User: Which surface of the IDEAL domain-containing protein does this 65-residue minibinder cover?

Target: MMQLEHLQPYAIIEDGPFLRIIFDHSYVTLNVDEETYQFIPSESCEIFINKDLNKVHNLFDVFTFESGKEVLHVTVIDLMHMKEFRNELYGIIHSFYEKRTTIPAAAVQEVVQELERGNILRLIDRAIDEGEEAAFVELTNRLSEYEGKVEE

Starting binder: SPELARATRNFPAIAASFERYVRVYLEKKARGEDDTDDFFNEETLKALTDQFEARRAEFIAVLRQ

Folding the sequences together gives this model.
């Protein structure tokens, strides 16, 4: 039996029609048969919210969780089966919109840029640790584009 | 290829999760609960079915490369 233990966003970024909710280690934990499983931000580490529909976009993305040497692959749909997960997620979204309406747009943009850079660096570290050569190349290219854009 | 390995691991999990969703949806529908549930409802099922077909097409395309 799978139950949510902890759900906290690492970062929340507005990206066109999407709200991107980004997670890292220890930011999502599950209890599965009395064992604590921690989220591993390997391949998928974000939940995309379609802002127009107010719905999760990437329901079929697969998240990885670990407990010792045991690994679980859990789709976003499977997480959404848990009512507590849905309620926590809705609360995160609601709190984000409340804060946004009180923060100047320039300040938000600066924070979003720093969070995006930090997220790319974190994913590069994971790609190195896991030997994911294709991901490493893609992410370092993305970082180069970000650094070039910032210098302008 | 890393893309093929990832797709081969992930698509069975995707298919299983879609099947689990449909089973719960049908149980709730049989009890008349599908019109008040925020996730197990006809609108969500329709969207998931479309997304599943898209992911299946992607998987097949990866296999053919």
């Amino acid at each position: 039996m799978m139950q949510l233990e902890h759900l906290q966003p690492y970062a929340i970024i507005e990206d066109g029609p999407f709200l991107r909710i980004i997670f890292d280690h220890s930011y999502v934990t599950l209890n599965v048969d009395e064992e604590t499983y921690q989220f591993i931000p390997s391949e998928s580490c974000e939940i995309f919210i379609n802002k127009d529909l107010n719905k999760v976009h990437n329901l079929f993305d697969v998240f990885t969780f670990e407990s010792g040497k045991e690994v679980l692959h859990v789709t976003v749909i499977d997480l959404m089966h848990m009512k507590e997960f849905r309620n926590e997620l809705y609360g995160i979204i609601h709190s984000f919109y409340e804060k946004r309406t009180t923060i100047p747009a320039a300040a938000v943009q600066e924070v979003v840029q720093e969070l995006e850079r930090g997220n790319i660096l974190r994913l590069i570290d994971r790609a190195i640790d896991e030997g994911e050569e294709a991901a490493f190349v893609e992410l370092t290219n993305r970082l180069s584009e970000y650094e070039g854009k910032v210098e302008e | 290829s890393p893309e093929l390995a990832r797709a081969t691991r992930n698509f069975p999990a995707i298919a299983a999760s879609f099947e689990r969703y449909v089973r719960v949806y049908l149980e709730k529908k049989a009890r008349g609960e599908d019109d008040t549930d925020d996730f197990f409802n006809e609108e969500t099922l329709k969207a998931l079915t479309d997304q599943f077909e898209a992911r299946r097409a992607e998987f097949i395309a990866v296999l053919r490369q």

Advisor: It covers a hydrophobic patch around target Leu59, Phe60 and Ile77, bordered by charged residues, using two helices and their connecting loop. All structures and outcomes here are computed, with no experiment behind them. Each design is compared with the parent sequence, the best so far.

User: Is Arg20→Tyr with Arg55→Asn an upgrade over the starting binder?

Advisor: No, it's a predicted downgrade. Salt bridges to target Asp78 and Asp61 disappear, and the tyrosine's packing against target His81 apparently cannot compensate.

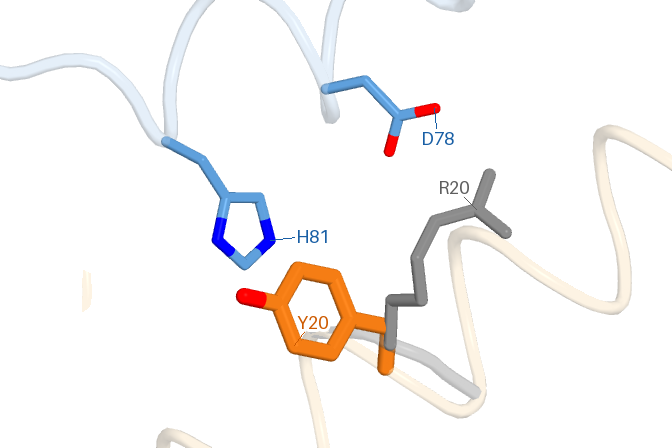
Arg20→Tyr near target Asp78 and His81, with the old side chain gray, the new one orange and target residues blue. These views use one predicted model apiece and draw its polar contacts as dashes; the description keeps to bonds found in a majority of the models.

User: Does Pro2→Glu with Glu43→Asp help or hurt the binder?

Advisor: Neither, in the prediction. Binder position 2 makes no lasting contact either way. The shorter Asp43 loses a salt bridge to target Lys55, which seems dispensable.

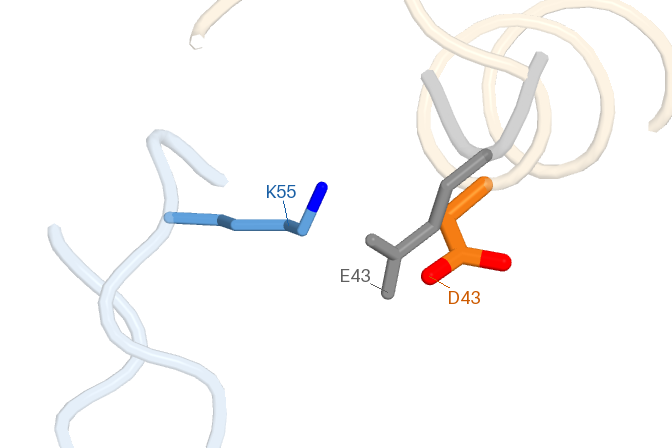
Binder Glu43→Asp beside target Lys55.

User: Could Phe39→Tyr weaken the interaction?

Advisor: Unlikely; predicted binding stays similar. This loop ring still touches target Met80 and Arg86, but trades packing against target Leu59 and Ile77 for a hydrogen bond to the latter's backbone, perhaps an even exchange.

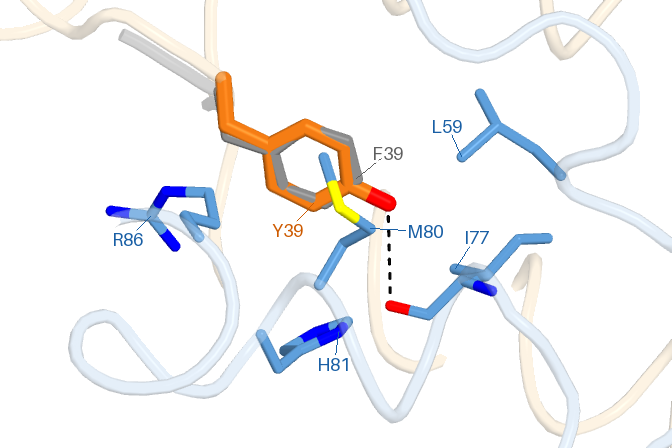
Phe39→Tyr among target Leu59, Ile77, Met80 and Arg86.

User: Does the design with Phe18→Leu and Leu48→Tyr hold on more tightly?

Advisor: Seemingly not; its modelled grip loosens. Binder Tyr48 keeps the leucine's partners, while Leu18 no longer reaches target Phe60. Lost aromatic packing may be responsible, though the edits are not separated.

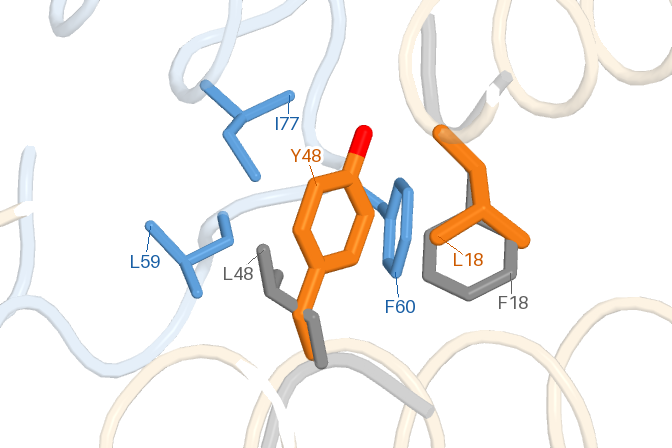
Leu48→Tyr and Phe18→Leu around target Leu59, Phe60 and Ile77.

User: Should Asn10→Asp with Thr49→Ile bind worse than the parent sequence?

Advisor: No, it is expected to bind about the same. Binder Asp10 stays against target Val62 but loses a hydrogen bond to target Glu43, while binder Arg55 gains one to the backbone of target Phe60. Position 49 remains off the interface.

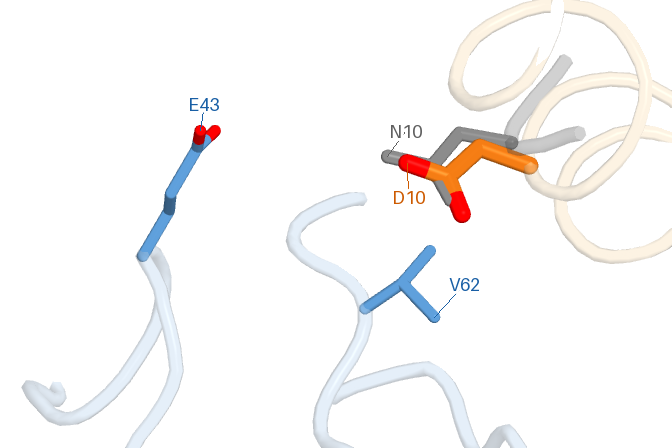
Asn10→Asp near target Glu43 and Val62.

User: Is Phe52→Val an upgrade?

Advisor: No, it's a computed downgrade. Valine still touches target Phe60, but binder Arg6, Asn10 and Arg55 all lose packing, suggesting that the larger ring helps seat both helices.

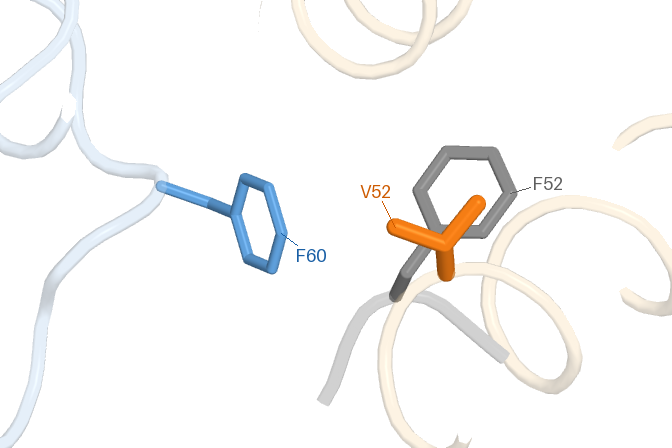
Phe52→Val beside target Phe60.

User: Does Ile14→Tyr with Ser17→Met help or hurt?

Advisor: It hurts badly in the prediction. In the parent sequence, binder Ile14 rests against target Phe60 and binder Ser17 hydrogen-bonds to target Thr75. Larger side chains may crowd this face, but the design cannot be placed reliably, so its contacts are unknown.

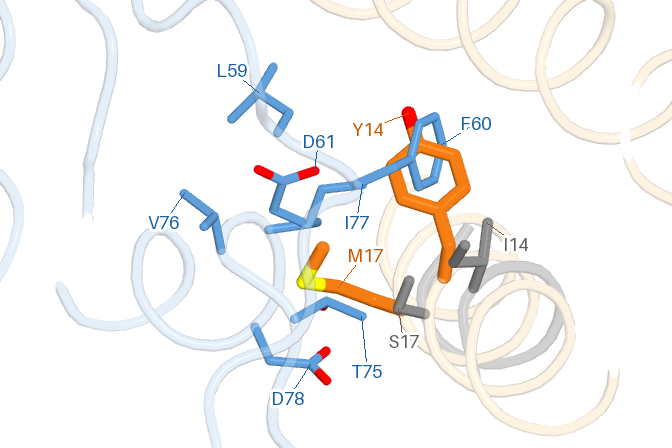
Ser17→Met and Ile14→Tyr overlaid on the parent sequence's pose, near target Phe60, Thr75 and Ile77.

User: Could Arg9→Ala with Ala13→Leu weaken the interaction?

Advisor: Unlikely; it is predicted to strengthen it, and this becomes the parent sequence. Removing the arginine costs a salt bridge to target Glu43. However, where binder Ala13 only grazes the surface, leucine lies across target Val62, His73 and Thr75, plausibly burying enough to outweigh that loss.

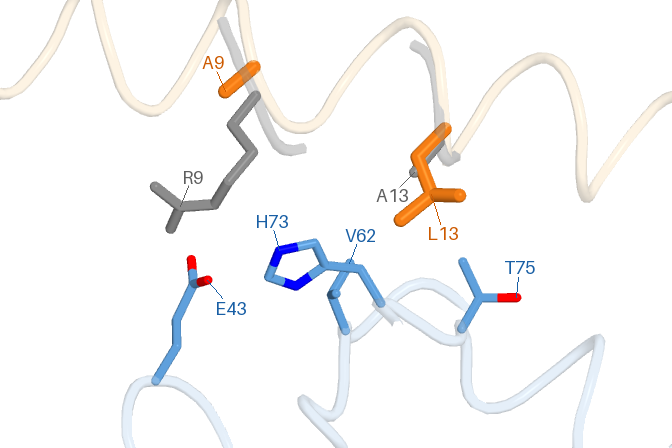
Ala13→Leu and Arg9→Ala near target Glu43, Val62, His73 and Thr75.

User: Does Asp37→Gln with Phe52→Tyr give a tighter hold?

Advisor: Seemingly not; the predicted grip loosens. Tyrosine keeps the contact with target Phe60, but binder position 37 stops brushing target Arg86, and binder Asp38 lets go of target Arg86 and Tyr90. A loosened loop could explain it.

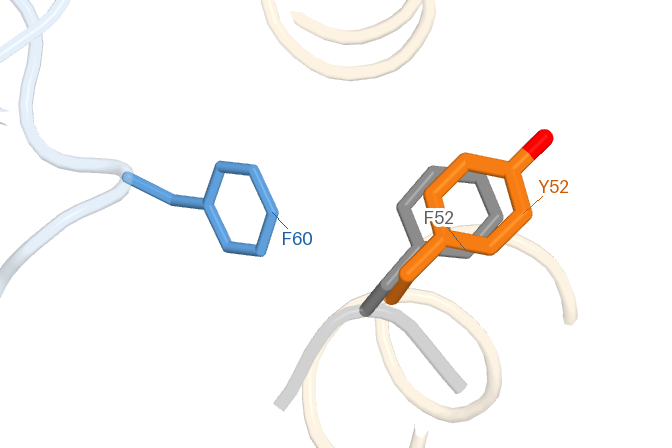
Phe52→Tyr beside target Phe60.

User: Should Asp37→Thr with Phe52→Val bind worse than the parent sequence?

Advisor: Yes, far worse by prediction. Valine again offers target Phe60 less surface, and the threonine finds no stable partner. Binder Asp38 also loses its hydrogen bond to target Tyr90 and packing against target Arg86, so the costs may add up.

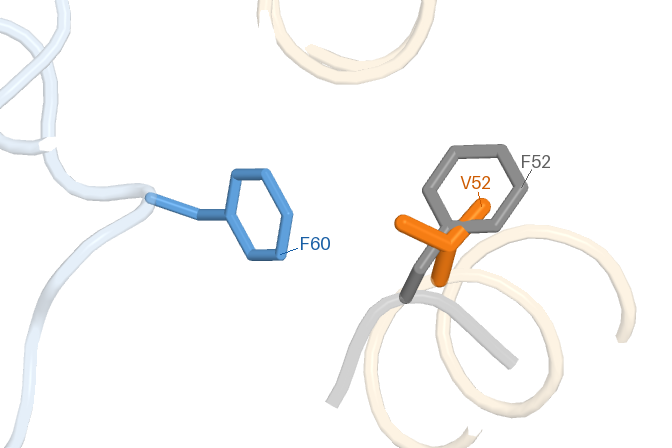
Phe52→Val next to target Phe60.

User: Is Ser17→Asn an upgrade?

Advisor: No, it's a large predicted downgrade. Asparagine keeps the hydrogen bond to target Thr75 and adds contact with target Ile77, while binder Leu13 leaves target His73. The contacts hardly explain such a drop; space may simply be tight here.

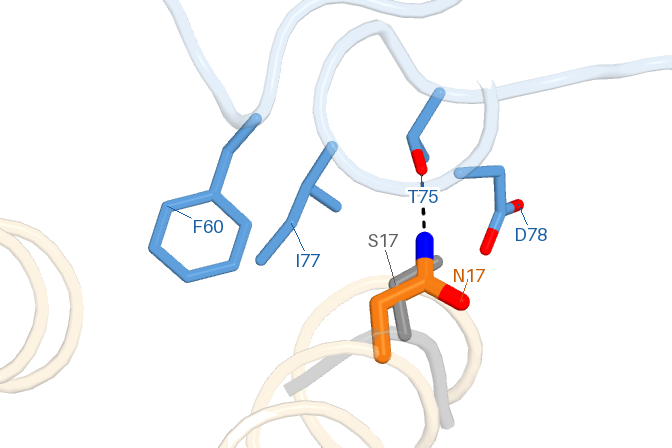
Ser17→Asn among target Phe60, Thr75, Ile77 and Asp78.

User: Does Ala9→Arg with Ala47→Leu help or hurt?

Advisor: It helps predicted binding, and both edits join the parent sequence. Neither alanine has a lasting contact. The restored arginine pairs with target Glu43 and touches target His73, while the leucine leans on target Lys55. Either could drive the gain, which comes despite binder Leu13 leaving target Val62 and Thr75.

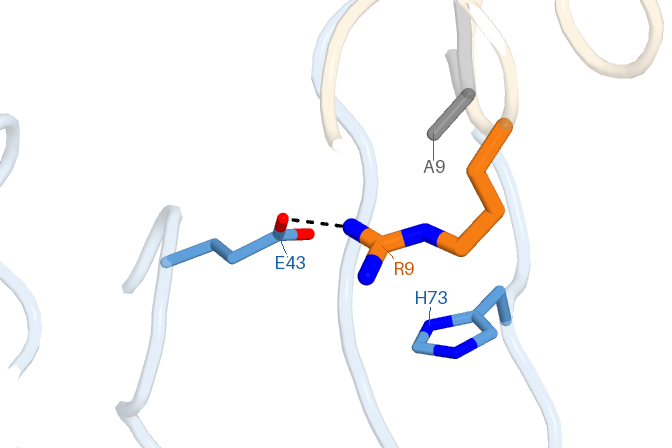
Ala9→Arg near target Glu43 and His73.

User: Could Arg55→Lys weaken the interaction?

Advisor: Unlikely; it is expected to stay similar. Lysine still lies against target Phe60, and losing the salt bridge to target Asp61 seems to cost little.

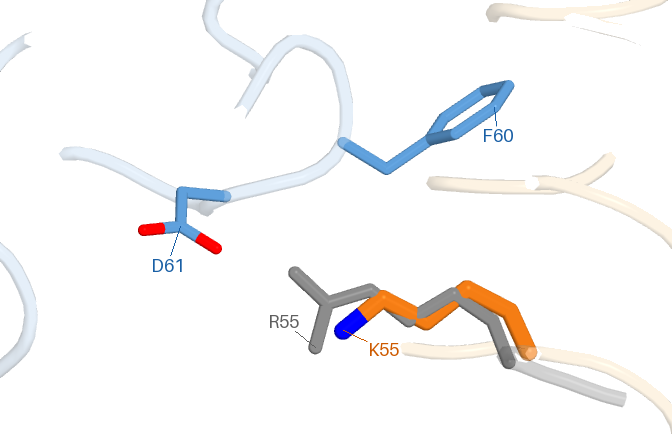
Arg55→Lys beside target Phe60 and Asp61.

User: Does the Arg55→Asn design hold on more tightly?

Advisor: Seemingly not; its computed grip stays similar, although asparagine loses that bridge and only skims target Phe60. This hints that Arg20→Tyr is the costly half of their earlier pairing, though the parent sequence differs.

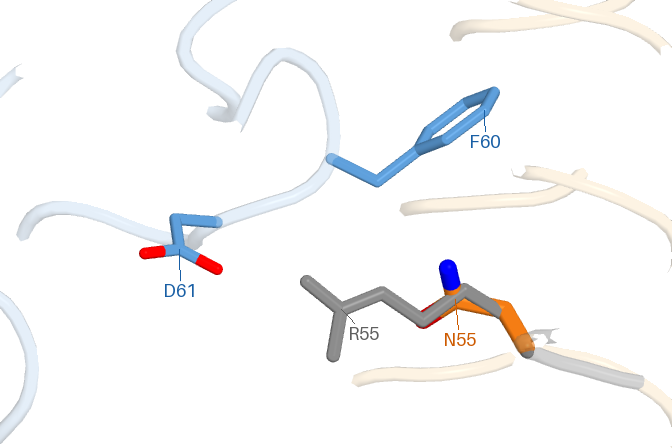
Arg55→Asn beside target Phe60 and Asp61.

User: Should Ser17→Arg with Asp38→Gln bind worse?

Advisor: Yes, it is predicted to be far worse. Arginine gains a salt bridge to target Asp78 but gives up serine's hydrogen bond to target Thr75. The neutral glutamine abandons target Arg86 and Tyr90, making a backbone hydrogen bond to target Lys55 instead. Both crowding and the lost loop anchor are plausible causes.

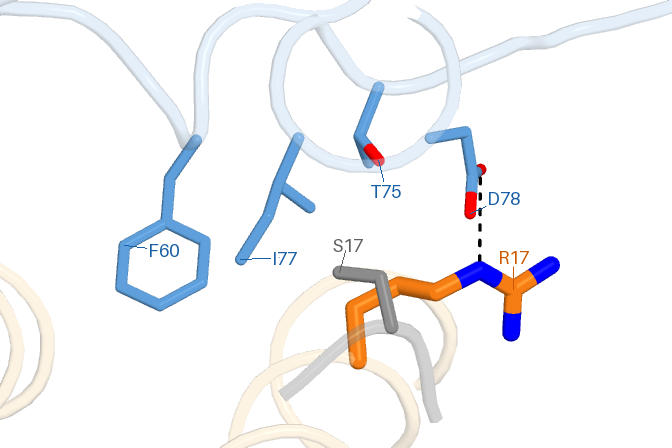
Ser17→Arg among target Phe60, Thr75, Ile77 and Asp78.

User: Is Arg9→Ala with Phe18→Ile an upgrade?

Advisor: No, it's a modelled downgrade. Alanine cannot reach target Glu43 or His73, and isoleucine meets target Phe60 without an aromatic face. Either loss could matter.

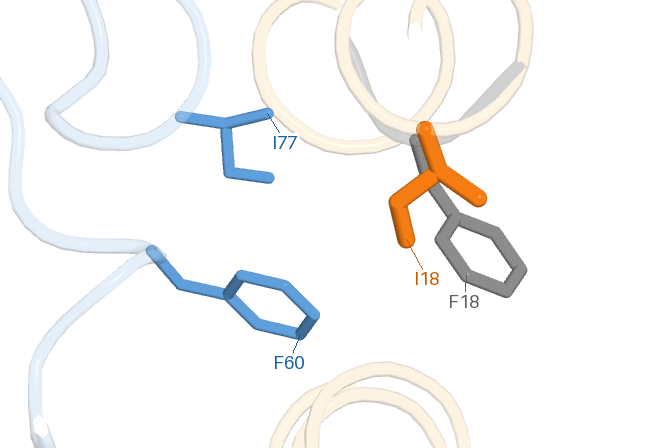
Phe18→Ile near target Phe60 and Ile77.

User: Does Leu13→His with Arg20→Asn help or hurt?

Advisor: It hurts predicted binding. Histidine touches target His73 as leucine does, but asparagine drops the salt bridge to target Asp78, and the binder shifts. That again suggests a role for binder Arg20 without isolating it.

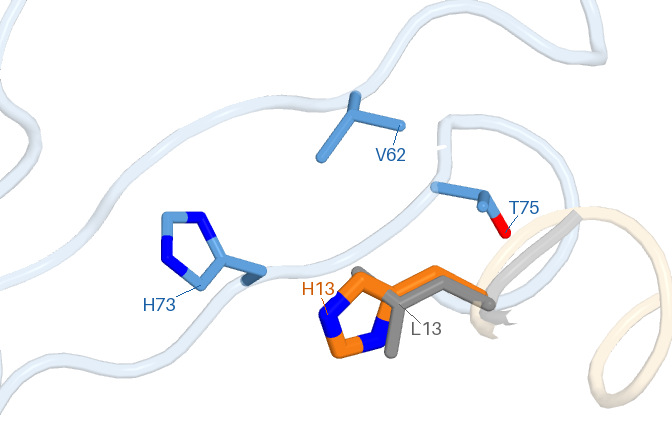
Leu13→His near target Val62, His73 and Thr75.

User: Could Leu48→Val weaken the interaction?

Advisor: Unlikely; it is predicted to strengthen it, and the edit is kept. Valine releases target Leu59 but retains target Phe60 and Ile77. Binder Gln51 now touches target His57 and hydrogen-bonds to the backbone of target Val56 and Leu59, perhaps because the smaller side chain lets the second helix settle closer.

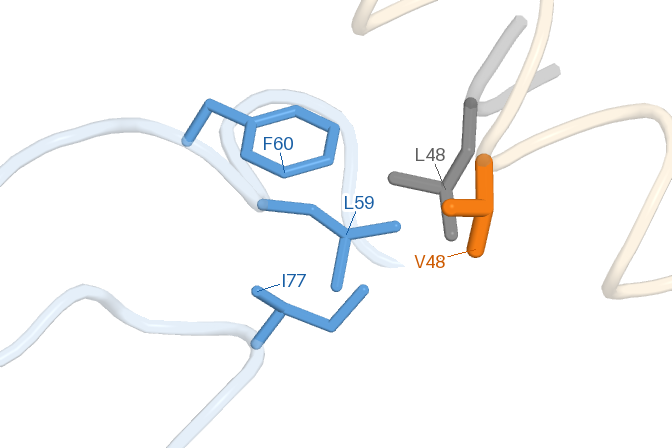
Leu48→Val among target Leu59, Phe60 and Ile77.

User: Which design is best overall?

Advisor: The one carrying Ala13→Leu, Ala47→Leu and Leu48→Val, with binder Arg9 restored. Its interface is modelled confidently, and it is predicted to bind far better than the start.

Best binder: SPELARATRNFPLIAASFERYVRVYLEKKARGEDDTDDFFNEETLKLVTDQFEARRAEFIAVLRQ

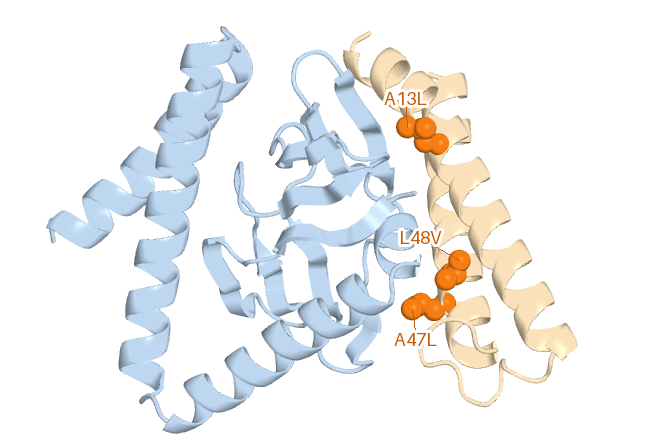
The whole complex, with the target pale blue, the binder pale orange and side chains that differ from the start as orange spheres.

User: What does this target want from a binder?

Advisor: The predictions favor a hydrophobic cradle for target Phe60, built from binder Ile14, phenylalanines at 18 and 52, and a compact Val48, with Gln51 bonding to the nearby target backbone. Binder Tyr21 and Phe39 cover target Ile77, and leucines at binder positions 13 and 47 extend the packing outward.

Around the rim, they favor complementary charges: binder Arg9, Arg20 and Asp38 against target Glu43, Asp78 and Arg86, respectively, although none is edited alone. Binder positions 10, 43 and 55 look more forgiving, and 39 accepts tyrosine.

They favor keeping a small serine at binder position 17, since every design with something larger there fares far worse. They also argue against shrinking Phe52 and, less directly, against removing the ring at 18 or disturbing the binder's loop at Asp37 and Asp38.